User: The binder covers a surface made mostly of loops, with some helix and a little strand, on a Knr4/Smi1-like domain-containing protein from Colletotrichum.

Target sequence: MSGYDRDVVVNCLKRHYDLLVRMGYMEPEAVELPPAGGWSDAELRVDALRAMGRSEVVIDLLRHIPYVHENEDADPVEIYTETFPLRYLRSGRWFGGNPGEDLATTPLLDLGFAPFDGPVPADMVSLTHADEGTWWLVDTKEGEFTGARCIYPYGTDFDKNEDEVPHDQQWRAVDPVPIQAYFDKIYAQVGNLEVVPAPRSGKWEARVVEEYTEEGQFGWPDAFRREEFRQAVERTRGAAIEAGLGNDGDDEDEEMAG

Starting minibinder, 81 residues: MEIILLDVRELEFTRRGNPVPILYILFRAGGEIYLLVLVFIQFDDTEMSVNIFLFKKDEDGEFDLIRYTYVLIRFDRERRR

Predicted starting complex, target first:
């Protein structure tokens, strides 16, 4: 197996988004595929990426990955537990933090380096942002320490106390994982319903799991009735909103019902 | 070249339970509109960083990042370790 391979990352992301589409969680139109030859300089924030010190290898990666469409009228799309895709296209915002409202806050807070206290090496880039989830920090070059063609899944399961690593290298608090292995793991976790992405509003994970299983009667994964599933989930969410369950902070003191 | 200050704002957000001051400076220079952002992160009594972002307003009214500088400041208040 060779070192960093752009197509591995691209194909793993495509496969992951295809899974979310097949599961009825995302619409096919939410996945924005690059044109032949990749996203152009008019579409990709190349000058900003260079200003932030991203290498040409990282820029080449970001030119060829799919992105998730941002819809201001809908809940943010979680692609893994509490984990959101970063969008490096000019047509979107960089997400992160909770700043004041009258500035272009997304580009400022989500400068491609949050949650770290400073810049990451030029050949690294995060594919996601998260509050309680996982930053997927991809290393496109053999690192001095690991020789890594790897990803640092930073944010939830630290292998070291963050106080034990240099404060300007906080990602080192997690052990890196080979890129293909990490994506295979999260693909399996999501497809097996061990991890279920859910809209942030409402916290409907338990109900969503019931709808996927035979108890929900829609037959995931082998006989899945996607369109019926989507309609059922939307009706369930609508009814909960009318009852006041999903709008104001998700304070559930009763057992959830399908 | 004339520099015209358009706006200055001081904001703060919380990171890991600690306040992080942010200074926003909007100005005009050479016919262009710029936004300078400084983010101050205190690591401990002896170290802090200043993350300096310079944005330029493009033809569509969006701010594009054109320069980023990271400054690490160390205060040597103690003896050797």
């Amino acid at each position: 197996m060779s070192g960093y391979d752009r197509d591995v990352v691209v194909n793993c992301l495509k496969r992951h988004y295809d899974l979310l589409v097949r599961m009825g969680y995302m619409e096919p139109e939410a996945v924005e595929l690059p044109p032949a030859g990749g996203w152009s300089d008019a579409e990709l924030r190349v000058d900003a990426l260079r200003a932030m010190g991203r290498s040409e290898v990282v820029i080449d990666l970001l030119r060829h990955i799919p992105y998730v469409h941002e819809n201001e009228d809908a809940d943010p799309v979680e692609i893994y537990t509490e984990t959101f895709p970063l969008r490096y296209l000019r047509s979107g915002r960089w997400f992160g933090g909770n700043p004041g409202e009258d500035l272009a806050t997304t580009p400022l807070l989500d400068l491609g380096f949050a949650p770290f206290d400073g810049p990451v090496p030029a050949d690294m880039v995060s594919l996601t942002h998260a509050d309680e989830g996982t930053w997927w920090l991809v290393d496109t070059k053999e690192g001095e320490f690991t020789g890594a063609r790897c990803i640092y899944p930073y944010g939830t399961d630290f292998d070291k106390n963050e106080d034990e690593v240099p404060h300007d290298q906080q990602w080192r608090a997690v052990d890196p994982v080979p890129i293909q292995a990490y994506f295979d793991k999260i693909y399996a976790q999501v497809g097996n319903l061990e991890v279920v992405p859910a809209p942030r509003s409402g916290k409907w994970e338990a109900r969503v799991v019931e709808e996927y299983t035979e108890e929900g009667q829609f037959g995931w994964p082998d006989a899945f009735r996607r369109e019926e599933f989507r309609q059922a989930v939307e009706r369930t969410r609508g009814a909960a909103i009318e009852a006041g369950l999903g709008n104001d902070g998700d304070d559930e003191d009763e057992e959830m019902a399908g | 070249m004339e520099i015209i200050l358009l706006d200055v704002r001081e904001l703060e957000f919380t990171r890991r339970g600690n306040p992080v001051p942010i200074l926003y400076i909007l100005f005009r220079a050479g016919g262009e509109i710029y936004l300078l952002v400084l983010v101050f992160i205190q690591f401990d009594d002896t170290e802090m960083s200043v993350n300096i972002f310079l944005f330029k307003k493009d033809e569509d009214g969006e701010f594009d990042l054109i320069r980023y500088t990271y400054v690490l400041i160390r205060f040597d208040r103690e003896r050797r370790r």

How do the two meet?

Model: The binder's strands lie across nonpolar target residues such as M52, L108, L111 and F113, while its charged side chains pair with target R90, D102, D117 and E162. All structures and binding effects here come from computation, not measurement. Each design is compared with the working design, the best one so far.

User: Does F13->M/Q42->P/L65->F make this a weaker binder?

Model: Yes, it is predicted to be much weaker. Binder F13 originally rests on target L109, and binder L65 on target A48, A51 and M52, while binder Q42 has no steady contact. The variant cannot be placed reliably. Proline may disrupt the third strand, but the three effects cannot be separated.

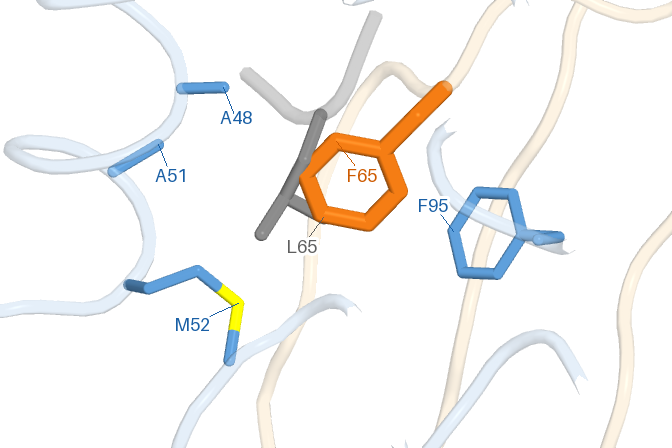
Binder L65->F near target A48, A51, M52 and F95, with the old side chain gray, the new one orange and target residues blue. These views use one predicted model apiece and draw its polar contacts as dashes; the text follows the consensus of the predictions, so the two can differ.

User: Where does R15->Y fall: stronger binder, weaker binder or no change?

Model: A far weaker binder, as modelled. Binder R15, on the first strand, forms a salt bridge with target D117 and a hydrogen bond to the backbone of target P115. Tyrosine cannot supply that charge, which may explain why this variant finds no convincing position.

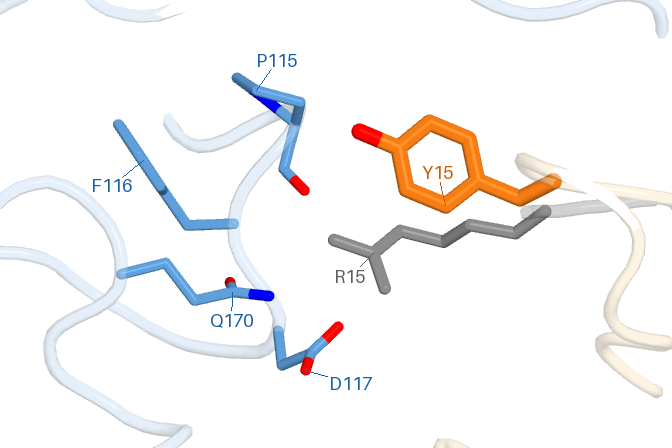
Binder R15->Y beside target P115, F116, D117 and Q170.

User: Is R9->L predicted to improve on the working design?

Model: No, it is a large predicted step backward. Leucine removes the charge that pairs binder R9, also on the first strand, with target D102. The new complex is too uncertain to show whether losing that salt bridge is the cause.

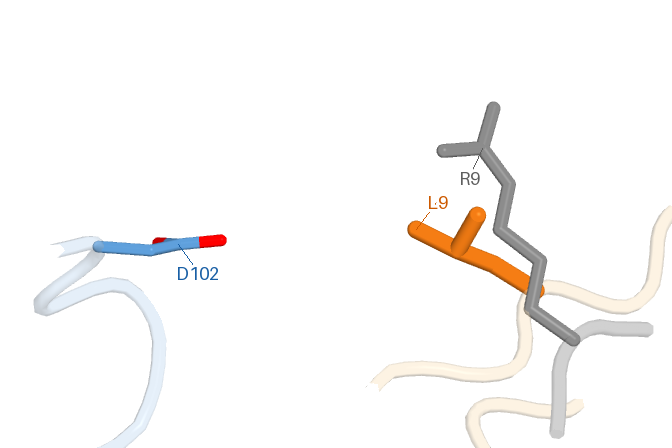
Binder R9->L beside target D102.

User: Is E47->D harmful or helpful to the complex?

Model: Harmful, by prediction. Binder E47, on the fourth strand, only grazes target H167. Aspartate keeps the charge with a shorter reach, yet no dependable binding arrangement emerges. So faint a contact does not readily explain the result.

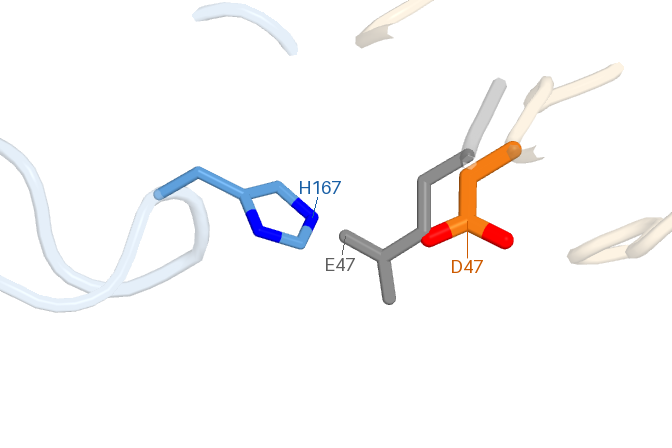
Binder E47->D beside target H167.

User: Does D58->A/L65->M give a better or a worse binder?

Model: A worse one is expected. Binder D58 has no steady partner, whereas binder L65, on the fifth strand, lies against the target helix bearing A48, A51 and M52. Flexible methionine might settle there less well, but the variant's placement is uncertain and the lost aspartate could also matter.

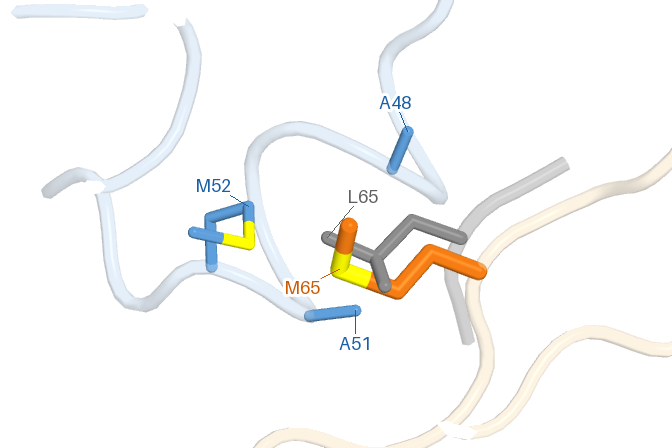
Binder L65->M near target A48, A51 and M52.

User: Does I22->N/F43->D/F53->Y weaken binding?

Model: Yes, predicted binding falls sharply. Binder F43 lies against target D117 and H167, binder F53 against target M52 and L111, and binder I22 has no regular contact. No trustworthy complex emerges afterward. An aspartate near target D117 could be repelled, and a hydroxyl could be costly in a nonpolar patch, though neither is tested alone.

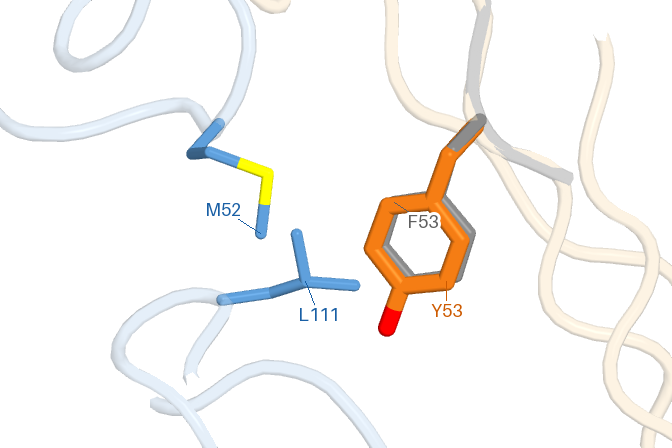
Binder F53->Y near target M52 and L111.

User: How would you sort L65->V: stronger, weaker or unchanged?

Model: Stronger in the prediction, so it becomes the working design. Valine keeps target A48 and M52 but gives up A51. Its smaller, beta-branched side chain suits a strand and may fit this helix better. Elsewhere, binder L35 and F63 gain contact with target P99. Binder R9 loses its salt bridge to target D102, so that pair appears dispensable here.

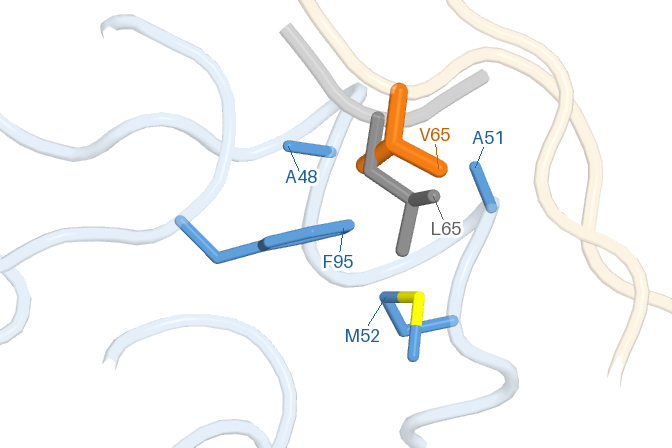
Binder L65->V near target A48, A51, M52 and F95.

User: Is R15->N/F43->L an improvement on this working design?

Model: No, the two are computed to be roughly equal, and it is not adopted. Binder N15 retains the hydrogen bond to the backbone of target P115 but loses target F116 and the salt bridge to D117. Binder L43 meets target D117 and H167 as phenylalanine does. The binder shifts, trading target P99 for contacts with W94, L111 and F113, which may offset the losses.

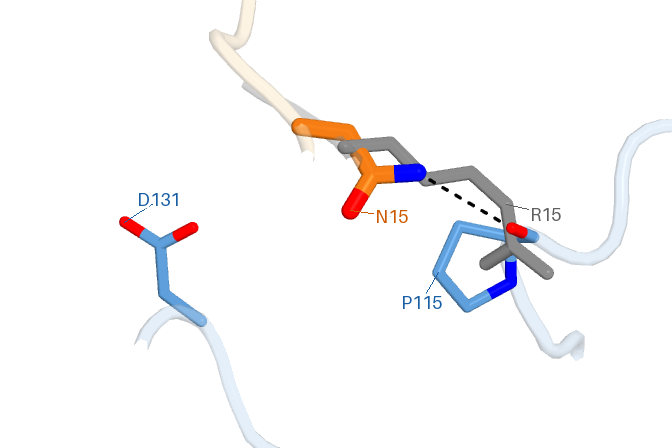
Binder R15->N near target P115 and D131.

User: Does I66->T help or harm the complex?

Model: It is predicted to harm it greatly. Binder I66, on the fifth strand, merely brushes target A51, and the threonine variant has no clear placement. A more polar residue might disturb the binder's own packing, but the target contacts do not explain the loss.

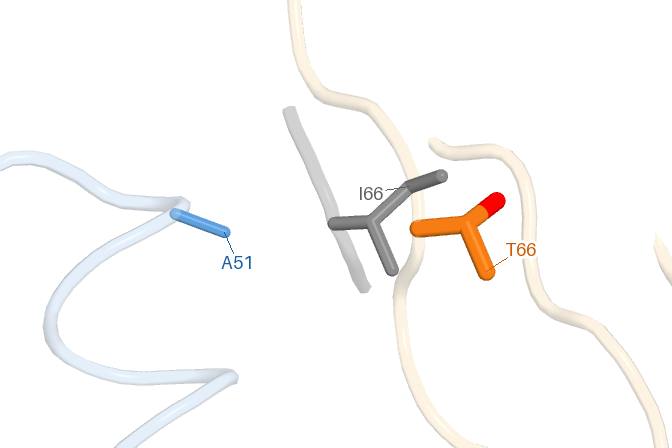
Binder I66->T beside target A51.

User: Is the binder better or worse with R15->K/Y68->M?

Model: Much worse, as computed. Binder R15 bonds to the backbone of target P115 and F116 and pairs with D117, while binder Y68 covers target M52, F113 and P119. Lysine offers fewer hydrogen-bonding groups and methionine lacks the broad ring. Either could be why the variant fails to dock convincingly.

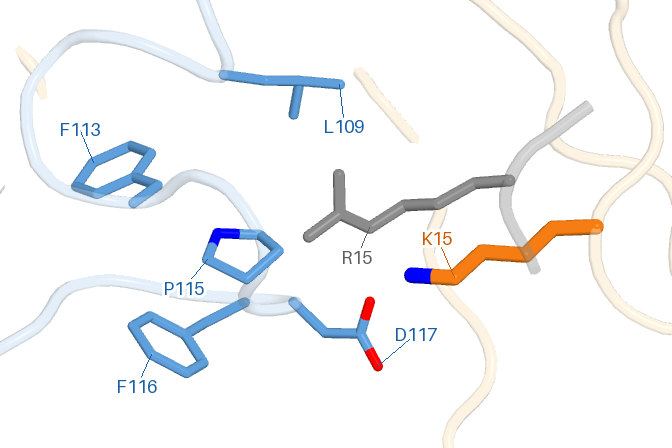
Binder R15->K near target L109, F113, P115, F116 and D117.

User: Does F63->N/I66->K make it a weaker binder?

Model: Yes, far weaker by prediction. Binder F63 rests on target P99, and binder I66 lightly touches target A51; the replacements' contacts cannot be read reliably. Both substitutions make the fifth strand more polar. That echoes I66->T, although the lost aromatic ring could contribute too.

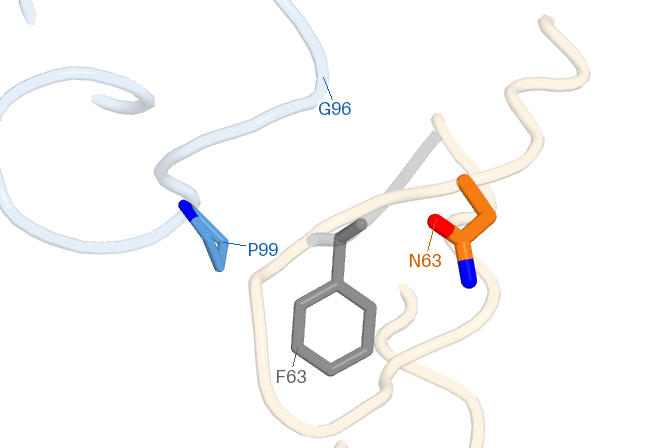
Binder F63->N near target G96 and P99.

User: Which bin fits F53->M: stronger, weaker or no change?

Model: Weaker, by a wide modelled margin. Binder F53, on the fourth strand, sits against target M52 and L108 in the working design. With methionine, the complex is poorly defined. Since both residues are nonpolar, this single substitution suggests that the ring's shape and bulk matter.

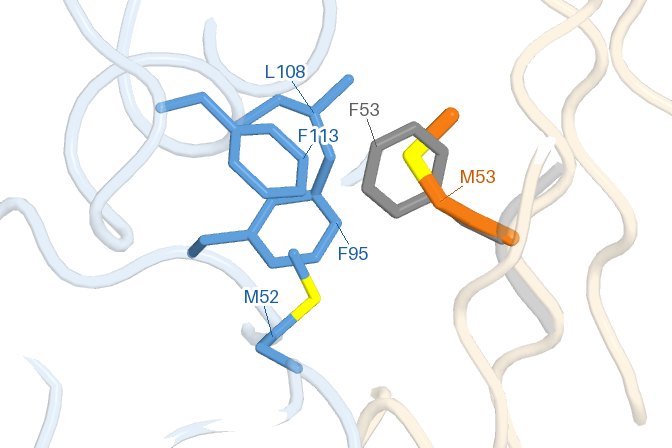
Binder F53->M near target M52, F95, L108 and F113.

User: Is D64->E/Y68->T expected to be an improvement?

Model: No, a major setback is expected. Binder D64 pairs with target R45, and binder Y68 spans target M52, F113 and P119. The variant gives no reliable contacts. Glutamate preserves the charge, so losing the ring is the likelier cause, but no design changes binder Y68 alone.

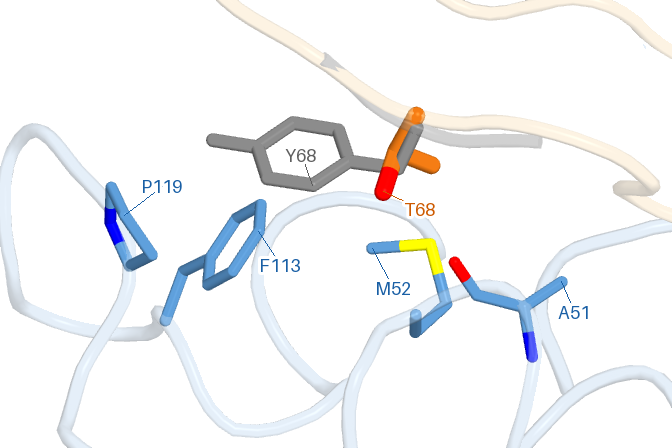
Binder Y68->T near target A51, M52, F113 and P119.

User: Is L72->F harmful or helpful?

Model: Harmful in the model. Binder L72, on the fifth strand, just reaches target H167. With phenylalanine, the binder shifts and this position has no steady contact. The extra bulk may disturb the fit without adding useful packing.

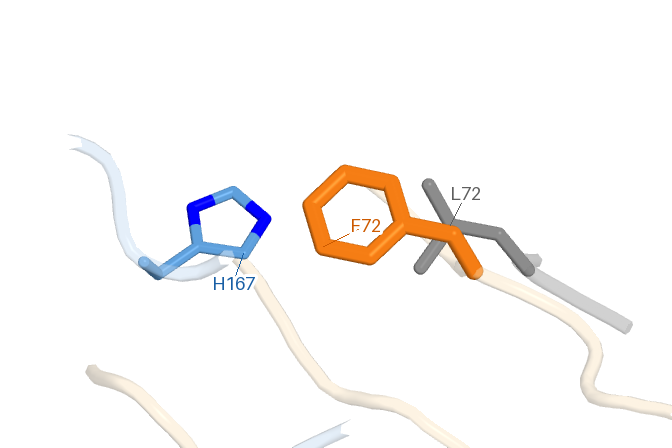
Binder L72->F beside target H167.

User: Does L11->F/R67->Q turn this into a better or a worse binder?

Model: A better one, by prediction, and both substitutions join V65 in the working design. Binder L11 grazes target A104, whereas F11 has no steady partner. Binder position 67 brushes target A51 before and after, and binder F53 loses its contact with target L108. These contacts do not explain the gain, and neither substitution can be credited alone.

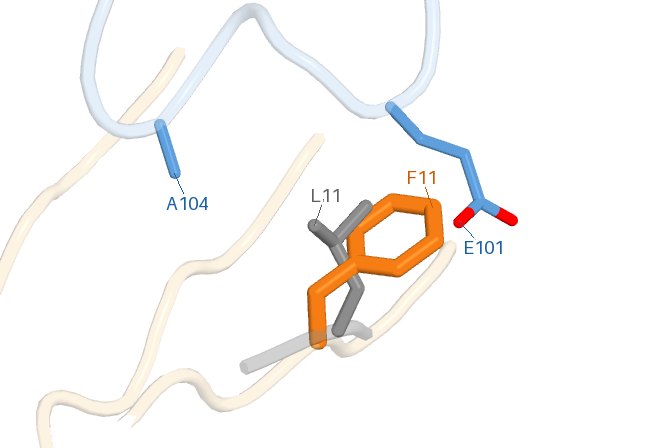
Binder L11->F near target E101 and A104.

User: Does T14->E/R15->Y/E59->P weaken the binder?

Model: No, it is predicted to bind more strongly, and all three are carried forward. Binder positions 14 and 59 have no steady target contact before or after. At binder position 15, arginine's contacts with target P115 and D117 give way to a tyrosine lying against target F116, D131 and W135 and hydrogen bonding to W135. The binder shifts, its R16 gains hydrogen bonds with target D131, and its I41 leaves target D117.

A ring with a hydroxyl plausibly suits this partly aromatic patch. Yet R15->Y alone fares very poorly in the starting design, so any benefit seems to depend on the surrounding sequence.

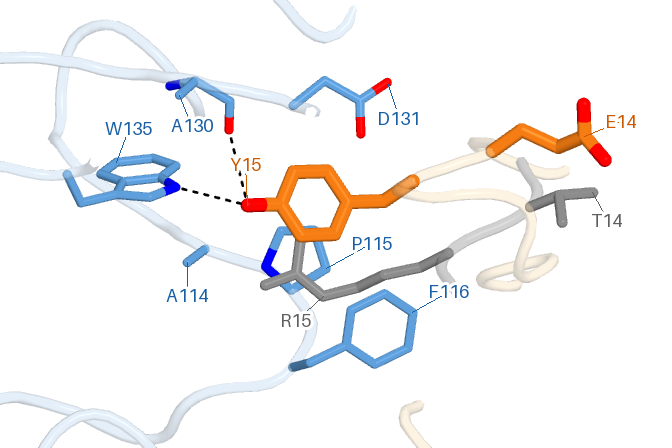
Binder R15->Y and T14->E with target P115, F116, D131 and W135.

User: Where does Y15->R/F63->L belong: stronger, weaker or unchanged?

Model: Weaker, as modelled, so the working design stands. Binder R15 regains the backbone of target P115 and F116 and the salt bridge to D117, but gives up tyrosine's aromatic packing. Binder R16 exchanges target D131 for E162, and binder I41 returns to target D117. Meanwhile, binder F63 rests on target W94 and F95, whereas L63 only skims target R45, G96 and P99. Losing either ring could account for the decline.

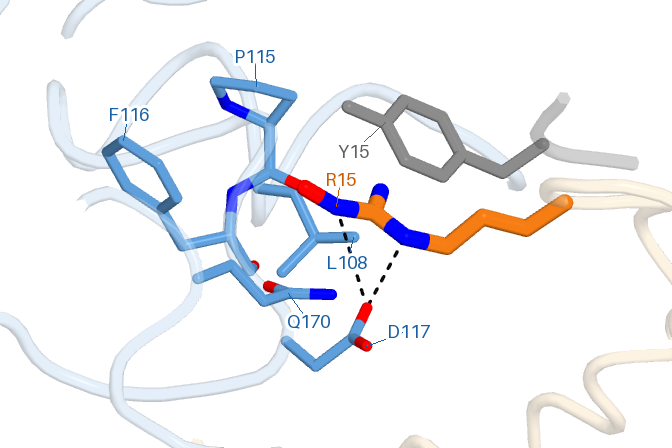
Binder Y15->R near target L108, P115, F116, D117 and Q170.

User: Which design is best overall?

Model: The one carrying L11->F/T14->E/R15->Y/E59->P/L65->V/R67->Q. It is predicted to bind far better than the start, and its interface is modelled with confidence.

Final sequence: MEIILLDVREFEFEYRGNPVPILYILFRAGGEIYLLVLVFIQFDDTEMSVNIFLFKKDPDGEFDVIQYTYVLIRFDRERRR

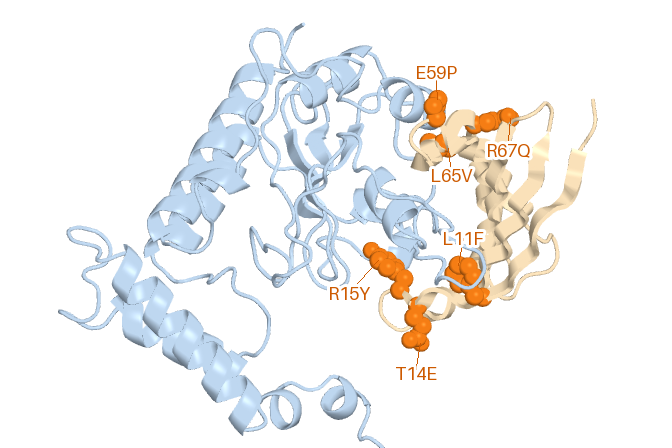
The whole final complex, with the target pale blue, the binder pale orange and side chains that differ from the start as orange spheres.

User: What does this target want from a binder?

Model: The predictions favor strands that present a nonpolar face rich in aromatic rings. Binder F53 and Y68 share target M52, with a compact valine at binder position 65 against the same helix. Binder F55 covers target L108 and L111, and binder Y24, L35 and F63 gather around target F95. In the final context, tyrosine at binder position 15 suits target F116 and W135, while binder R16 bonds to target D131.

Around that face, the models favor acids at binder positions 58, 62 and 64 for target R90, with position 64 also reaching target R45. Binder D44 and E47 hydrogen bond to target H167, and binder Y70 to target D168. Many of these roles rest on modelled contacts alone.

The predictions disfavor methionine at binder position 53 and polar residues at 66. Removing the ring at 63 or 68 also looks unfavorable, though only combined substitutions support that. Even lightly engaged positions call for care: shortening binder E47 to aspartate or enlarging binder L72 to phenylalanine lowers predicted binding.